Biochemist: Which surface does this 66-residue minibinder cover on its target, a BadM/Rrf2 family transcriptional regulator from candidate division Zixibacteria?

Target: MLSLKAQYGLRAIVALAANYGKGPIQAKEIASTQGVPVRYLELLLAQLRRARLVDANRGKNGGYILARDPGGITVWDVVTAFEGKMIITQLREPGTPEDNAHGLSFIWKEAEKKVIDYLASIKVADIMEMIRTGQEMYFI

Starting binder: PNLSPENMKAMDEAVEMLAKGVREGDFALIDRAFDLKDKAAGDASPDDVLDLFADRLEEYLRREAQ

Predicted complex (target, then binder):
């Protein structure tokens, strides 16, 4: 299961994408629009910066920007910034040890692959287009 | 950063408080968690402490999920 941390991190990425090319945004502005405490958001932004998805500028005119074009960032990129191997372990471990002992691990491996493939297929730019048009994403 | 065992215990307590505050939507508890984190950090670099705090939170959440 995706953590709440990763879900809030994705919201932060979307907020930065909406302002991409328009200069940095301060954490407090992102926090107010996303309904999260600013200090928690700053923790999430630090993790996104470590993953090189976000850049931070210091000073009076400082703030946060996406490190690269929204068309070059996937939802999977954002998830792995927070989960790393942990989400893969959670997908593999929701079943019991008996699932693995009876040779049923292929079920969890296939489910994991499908989740990863799906999240890797979604660009942040696609999310922005959905929001702009008020339409849900297709599943074709 | 190198924190004393006492301050590392306080850091981990702050992690638990933060995880609970986020799960329950309790902003006051989230604020208290960050206050405890800052107290435990003392003079350590704020960026290094924030990275440590994030790492400890990730480890806590991983163990809680098991």
């Amino acid at each position: 299961m995706l953590s709440l941390k990763a879900q809030y991190g994705l919201r932060a990425i979307v907020a930065l994408a909406a302002n991409y090319g328009k200069g940095p945004i301060q954490a407090k502005e992102i926090a107010s629009t996303q309904g999260v405490p600013v200090r928690y958001l700053e923790l999430l932004l630090a993790q996104l910066r470590r993953a090189r998805l976000v850049d931070a500028n210091r000073g009076k005119n400082g703030g946060y920007i996406l490190a690269r074009d929204p068309g070059g960032i996937t939802v999977w990129d954002v998830v792995t910034a927070f989960e790393g191997k942990m989400i893969i372990t959670q997908l593999r471990e929701p079943g019991t040890p008996e699932d693995n002992a009876h040779g049923l691990s292929f079920i969890w491996k296939e489910a994991e692959k499908k989740v990863i493939d799906y999240l890797a297929s979604i660009k942040v730019a696609d999310i922005m287009e959905m929001i702009r048009t008020g339409q849900e994403m297709y599943f074709i | 950063p190198n924190l004393s065992p006492e301050n590392m215990k306080a850091m981990d307590e702050a992690v638990e408080m933060l995880a609970k505050g986020v799960r329950e939507g309790d902003f006051a508890l989230i604020d208290r968690a960050f206050d405890l984190k800052d107290k435990a950090a003392g003079d350590a670099s704020p960026d290094d402490v924030l990275d440590l705090f994030a790492d400890r939170l990730e480890e806590y959440l991983r163990r809680e999920a098991q």

Structural biologist: Mainly the helix bearing target R39, Y40, L43, A46, Q47 and R50, plus P37 in the preceding loop. Hydrophobic binder side chains cover the nonpolar parts, while aspartates pair with the arginines. All structures and outcomes here are computed predictions, untested by experiment. Each variant is compared with its parent, the best design so far.

Biochemist: How does I30Y+E58R rate: does it help, hurt or make no difference?

Structural biologist: It is predicted to hurt badly. In the parent, binder I30 rests on target P37, and binder E58 grazes target K5, F82 and E83. The variant cannot be placed reliably, so contacts don't reveal which change is responsible.

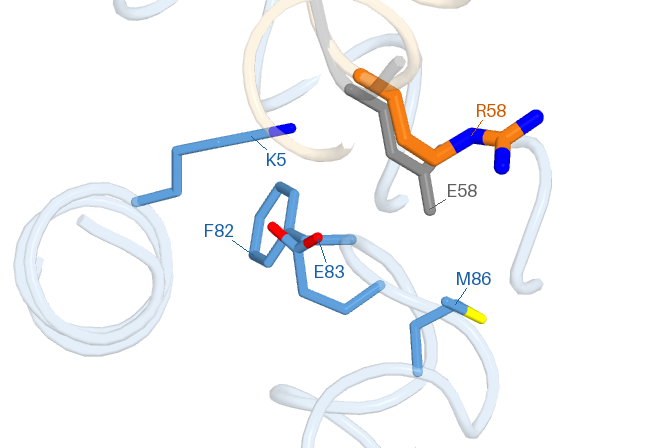
E58R near target K5, F82, E83 and M86, with the old side chain gray, the new one orange and target residues blue. In every panel, a dashed line is a polar contact in that particular model; the text goes by what most predictions agree on, which may be fewer bonds.

Biochemist: Would A54E make binding worse or better?

Structural biologist: Worse, by prediction. Like the alanine, binder E54 sits against target L43 and Q47. It gains a salt bridge to target R50 while binder D55 loses its own, so it may crowd the interface merely to exchange one pairing for another.

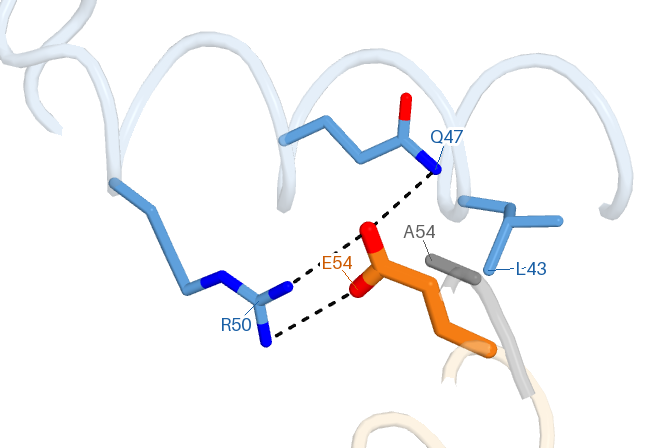
A54E with target L43, Q47 and R50.

Biochemist: What is your verdict on L18F+A54S?

Structural biologist: Unfavourable; predicted binding falls sharply. Binder L18, in helix 1, originally meets target Y40, and A54 meets target L43 and Q47. Added bulk or polarity could disturb these contacts, but no dependable pose emerges to show how.

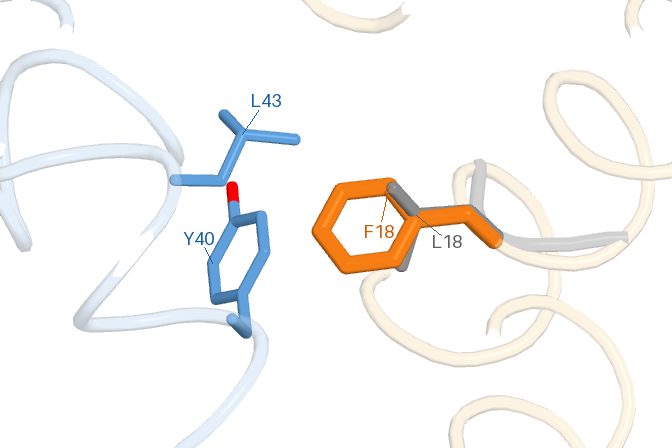
L18F with target Y40 and L43, the variant overlaid on the parent's pose.

Biochemist: How do you rate L18K+D55P?

Structural biologist: It hurts greatly in the prediction, leaving the binder's placement uncertain. A charge replaces the leucine against target Y40, and proline removes the aspartate paired with target R50. Proline may also distort binder helix 3.

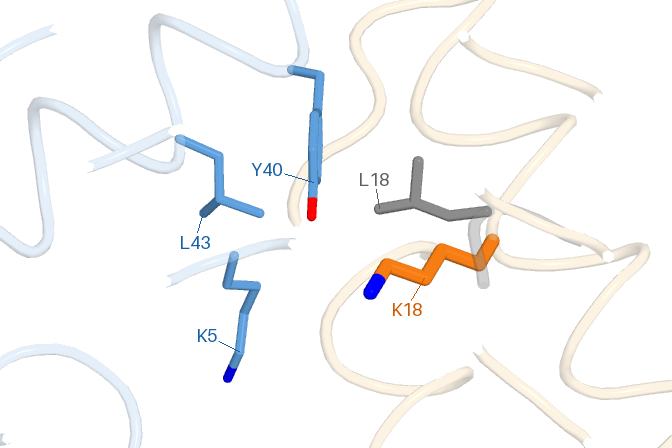
L18K with target K5, Y40 and L43.

Biochemist: Hypothetically, is binding better or worse with L50Y+D51N?

Structural biologist: Far worse, as modelled, with no convincing pose. In the parent, binder L50 covers target L43 and A46, and D51 pairs with target R50. Tyrosine may be too large, and asparagine lacks the charge, but their effects aren't separated.

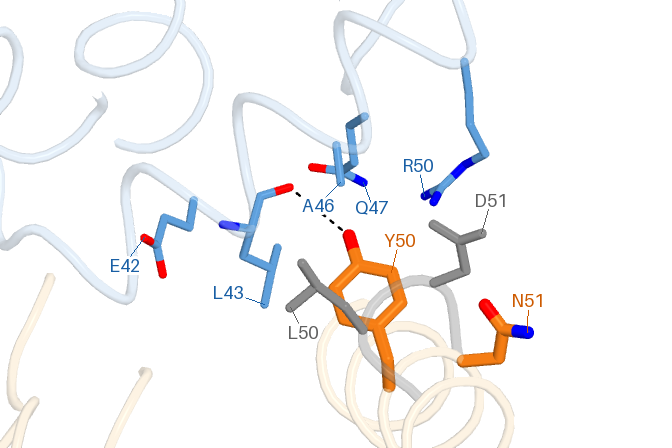
L50Y+D51N with target E42, L43, A46, Q47 and R50.

Biochemist: What verdict does A54L get?

Structural biologist: Unfavourable; computed binding drops steeply. Leucine contacts target L43, A46 and R50 instead of L43 and Q47, and the whole binder shifts. Binder L18 moves from target Y40 to L43, while binder D31 loses its salt bridge and backbone hydrogen bond to target R39. I infer that the original pose leaves little room at position 54.

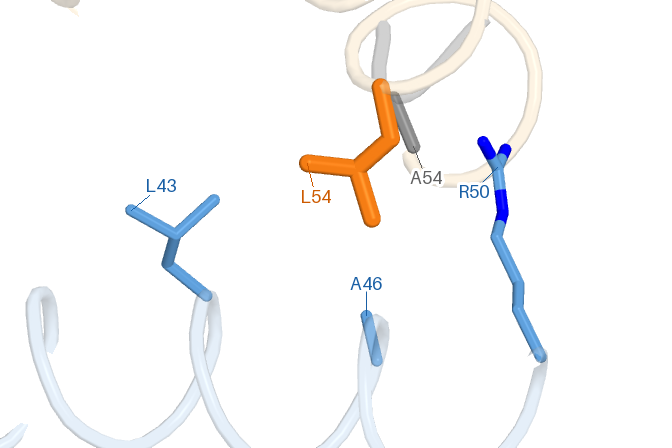
A54L with target L43, A46 and R50, the parent overlaid on the new pose.

Biochemist: Does E58Y help, hurt or do neither?

Structural biologist: It hurts predicted binding. The glutamate in binder helix 3 skims target K5, F82 and E83, while tyrosine skims F82, E83, G84 and K85. Such faint contacts don't explain the loss.

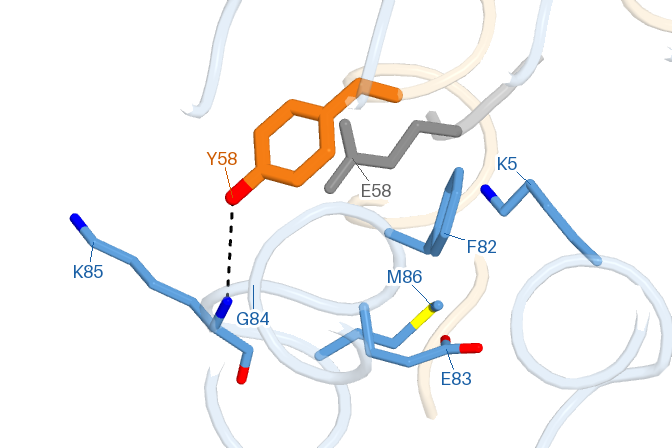
E58Y with target K5, F82, E83, G84, K85 and M86.

Biochemist: Would you expect I30M to bind worse or better?

Structural biologist: Better, by prediction, and it becomes the parent. Methionine in binder helix 2 keeps the contact with target P37 and also reaches Y40. Its flexible, nonpolar chain plausibly fits both rings, and the gain comes despite binder D51 losing its salt bridge to target R50.

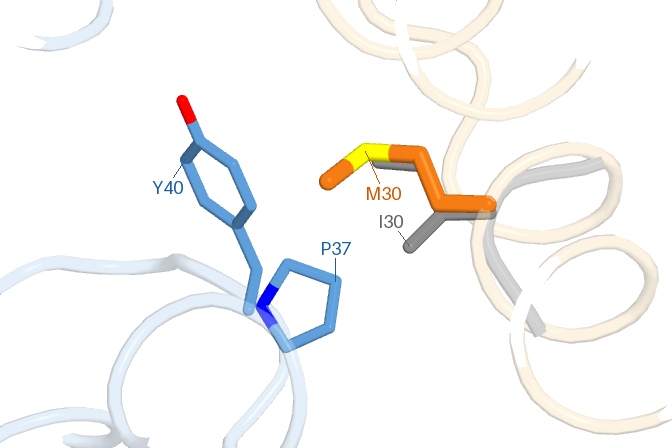
I30M with target P37 and Y40.

Biochemist: And the verdict on A54E+L57T?

Structural biologist: Unfavourable; expected binding goes far down. Binder A54 touches target Q47 in this parent. Glutamate adds a hydrogen bond there, contact with L43 and a salt bridge to R50. However, binder position 57 gives up its light touch on target K5 and L43, binder L50 loses target A46, and binder D55 again loses target R50. New polar contacts don't guarantee a better design.

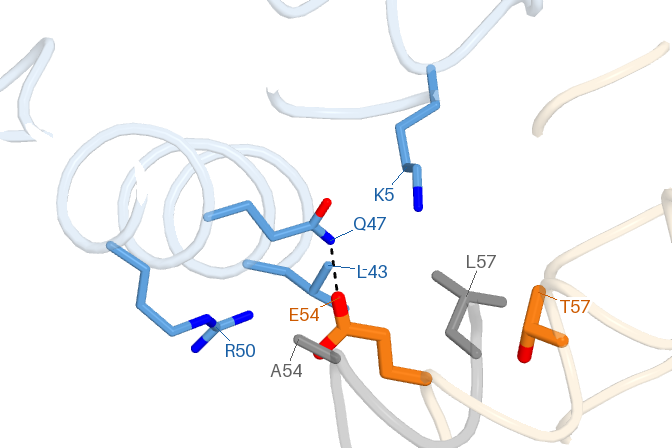
A54E+L57T with target K5, L43, Q47 and R50.

Biochemist: How would you rate D51L+E58N?

Structural biologist: It helps in the prediction, and both changes join I30M in the parent. Binder D51 only brushes target A46 and R50, whereas leucine settles against A46, Q47 and R50. Binder position 58 trades a glancing contact with target F82 for a hydrogen bond to K5. Nonpolar packing in place of an unpaired charge could contribute, as could the new bond.

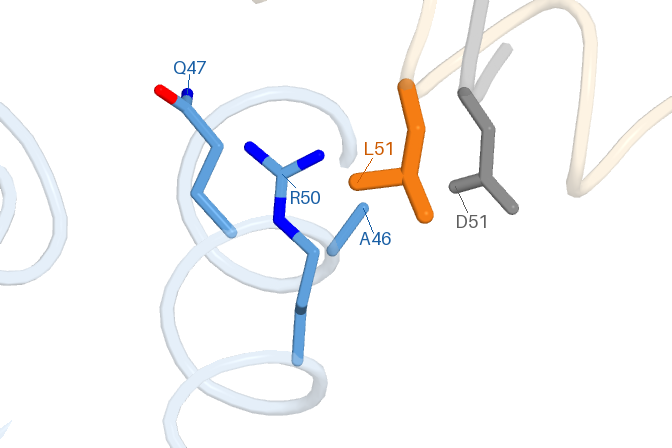
D51L with target A46, Q47 and R50.

Biochemist: Would F53E+D55E make the binder better or worse?

Structural biologist: Much worse, as computed. Binder F53 lightly touches target L43, and glutamate presses a charge against that hydrophobic side chain. Binder E55, though still acidic, loses the aspartate's salt bridge to target R50. Either could be costly.

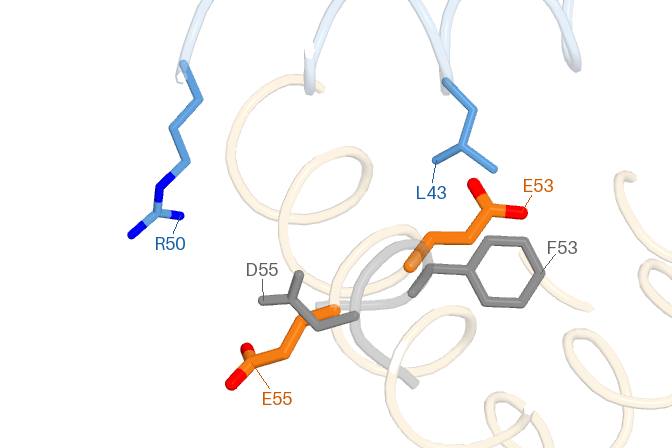
F53E+D55E with target L43 and R50.

Biochemist: What verdict would you give V22D+F34G?

Structural biologist: Unfavourable; predicted binding plunges, and no trustworthy pose remains. Binder V22 normally lies against target Y40, and F34 spans target R39, Y40 and L43. Both changes remove hydrophobic surface, and glycine may also loosen binder helix 2.

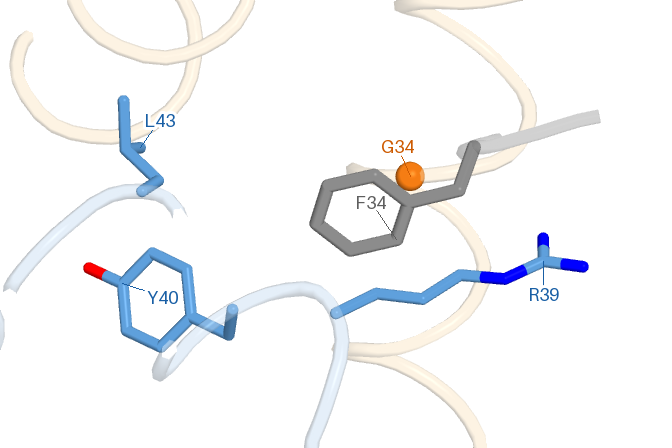
F34G with target R39, Y40 and L43.

Biochemist: Is L57F+L61E helpful, harmful or neutral?

Structural biologist: Helpful, as modelled, and both are carried forward. In binder helix 3, position 57 goes from grazing target K5 and L43 to lying against K5, while position 61 exchanges packing on K5 for a salt bridge. Binder F53 closes onto target L43, though binder N58 loses its hydrogen bond to K5. The pair seems to suit lysine, offering a ring for its hydrocarbon stem and an acid for its tip.

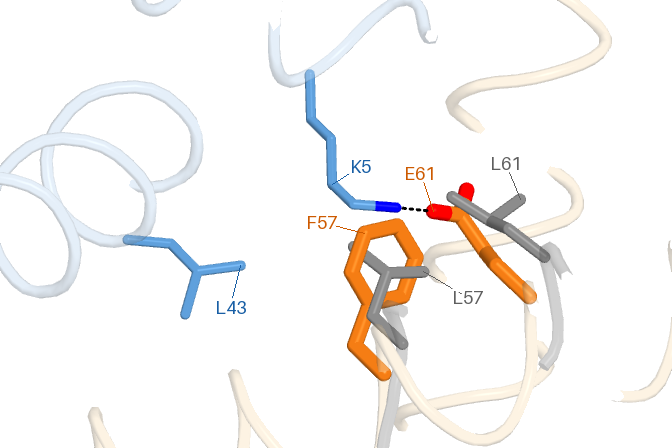
L57F+L61E with target K5 and L43.

Biochemist: Hypothetically, does L18R+D35E bind worse or better?

Structural biologist: Far worse, by prediction. Binder L18 now only skims target Y40 and L43, while D35 pairs with target R39. Arginine may be unwelcome in those nonpolar surroundings, or glutamate may misplace the acid, but without a reliable pose that is conjecture.

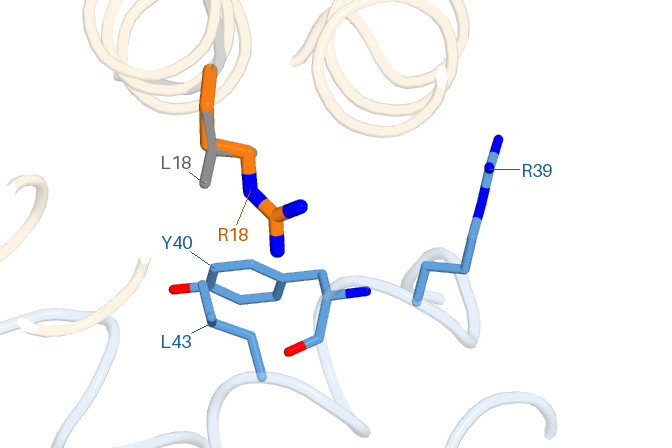
L18R with target R39, Y40 and L43, the variant overlaid on the parent's pose.

Biochemist: Your verdict on D38E+N58Q?

Structural biologist: Unfavourable; computed binding goes down. Binder position 38 keeps its salt bridge to target R39. In this parent, binder N58 leans on target K5 and hydrogen bonds to Q47, whereas glutamine bonds to the backbone of target F82. That redirection may be the cost, although the two changes aren't isolated.

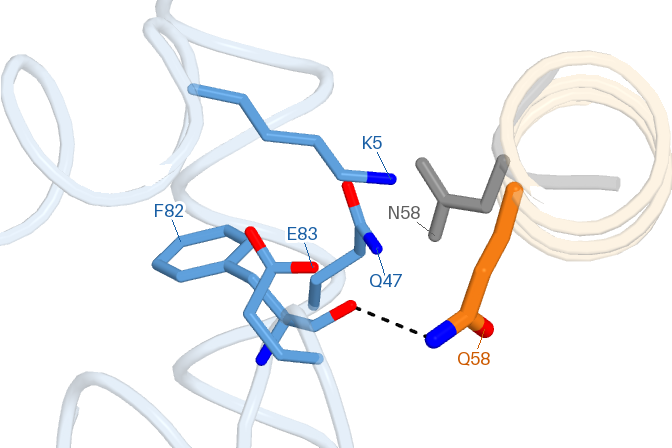
N58Q with target K5, Q47, F82 and E83.

Biochemist: How does L50V+F53M rate?

Structural biologist: Neutral; predicted binding is about level, so the parent stays. Both binder positions still touch target L43. The shorter valine loses target A46, while binder N58 regains its hydrogen bond to target K5. This patch apparently accepts some exchange of nonpolar side chains.

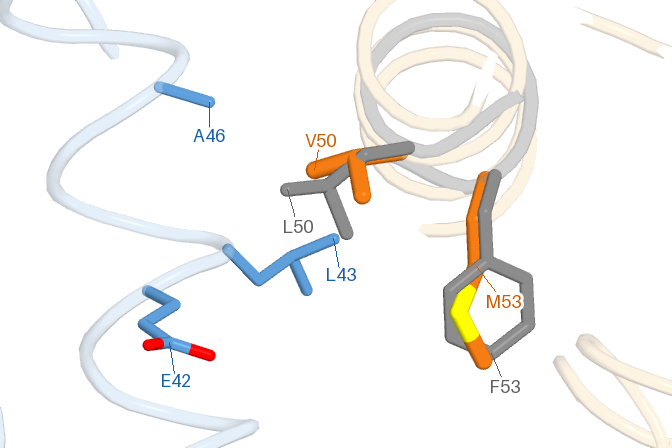
L50V+F53M with target E42, L43 and A46.

Biochemist: Which design comes out best overall?

Structural biologist: The one carrying I30M+D51L+L57F+E58N+L61E. It is predicted to bind far better than the start, with a confidently modelled interface.

Final binder: PNLSPENMKAMDEAVEMLAKGVREGDFALMDRAFDLKDKAAGDASPDDVLLLFADRFNEYERREAQ

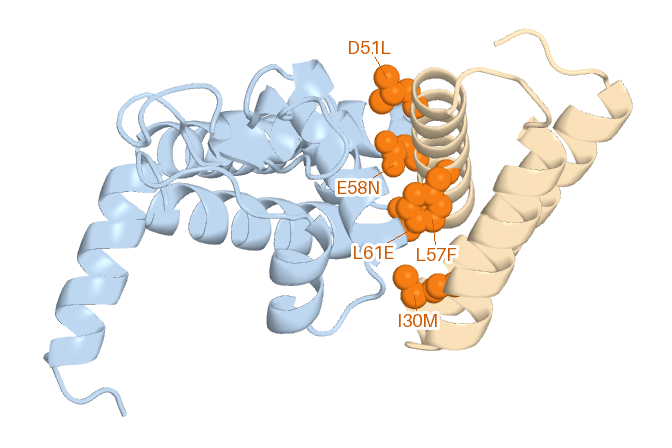
The whole final complex, with the target pale blue, the binder pale orange and side chains that differ from the start as orange spheres.

Biochemist: So what does this target want from a binder?

Structural biologist: The predictions favor a hydrophobic centre with acids around it. Binder V22, F27, M30 and F34 cover the patch formed by the target's G35 to P37 loop and Y40, with flexible methionine preferred over isoleucine at 30. Binder F34, L50, L51 and F53 supply nonpolar surface around target L43 and A46, and position 54 does best as a small alanine.

At the edges, binder D31, D35 and D38 pair with target R39, and binder D55 with target R50. Binder F57, N58 and E61 surround target K5 with a ring, a short amide and an acid, and N58 also hydrogen bonds to target Q47.

The predictions argue against larger side chains at binder position 54 and tyrosine at 58. Less certainly, because those changes come in pairs, they also disfavor charges at 18, 22 and 53, tyrosine at 30 or 50, and glycine or proline in the contacting helices.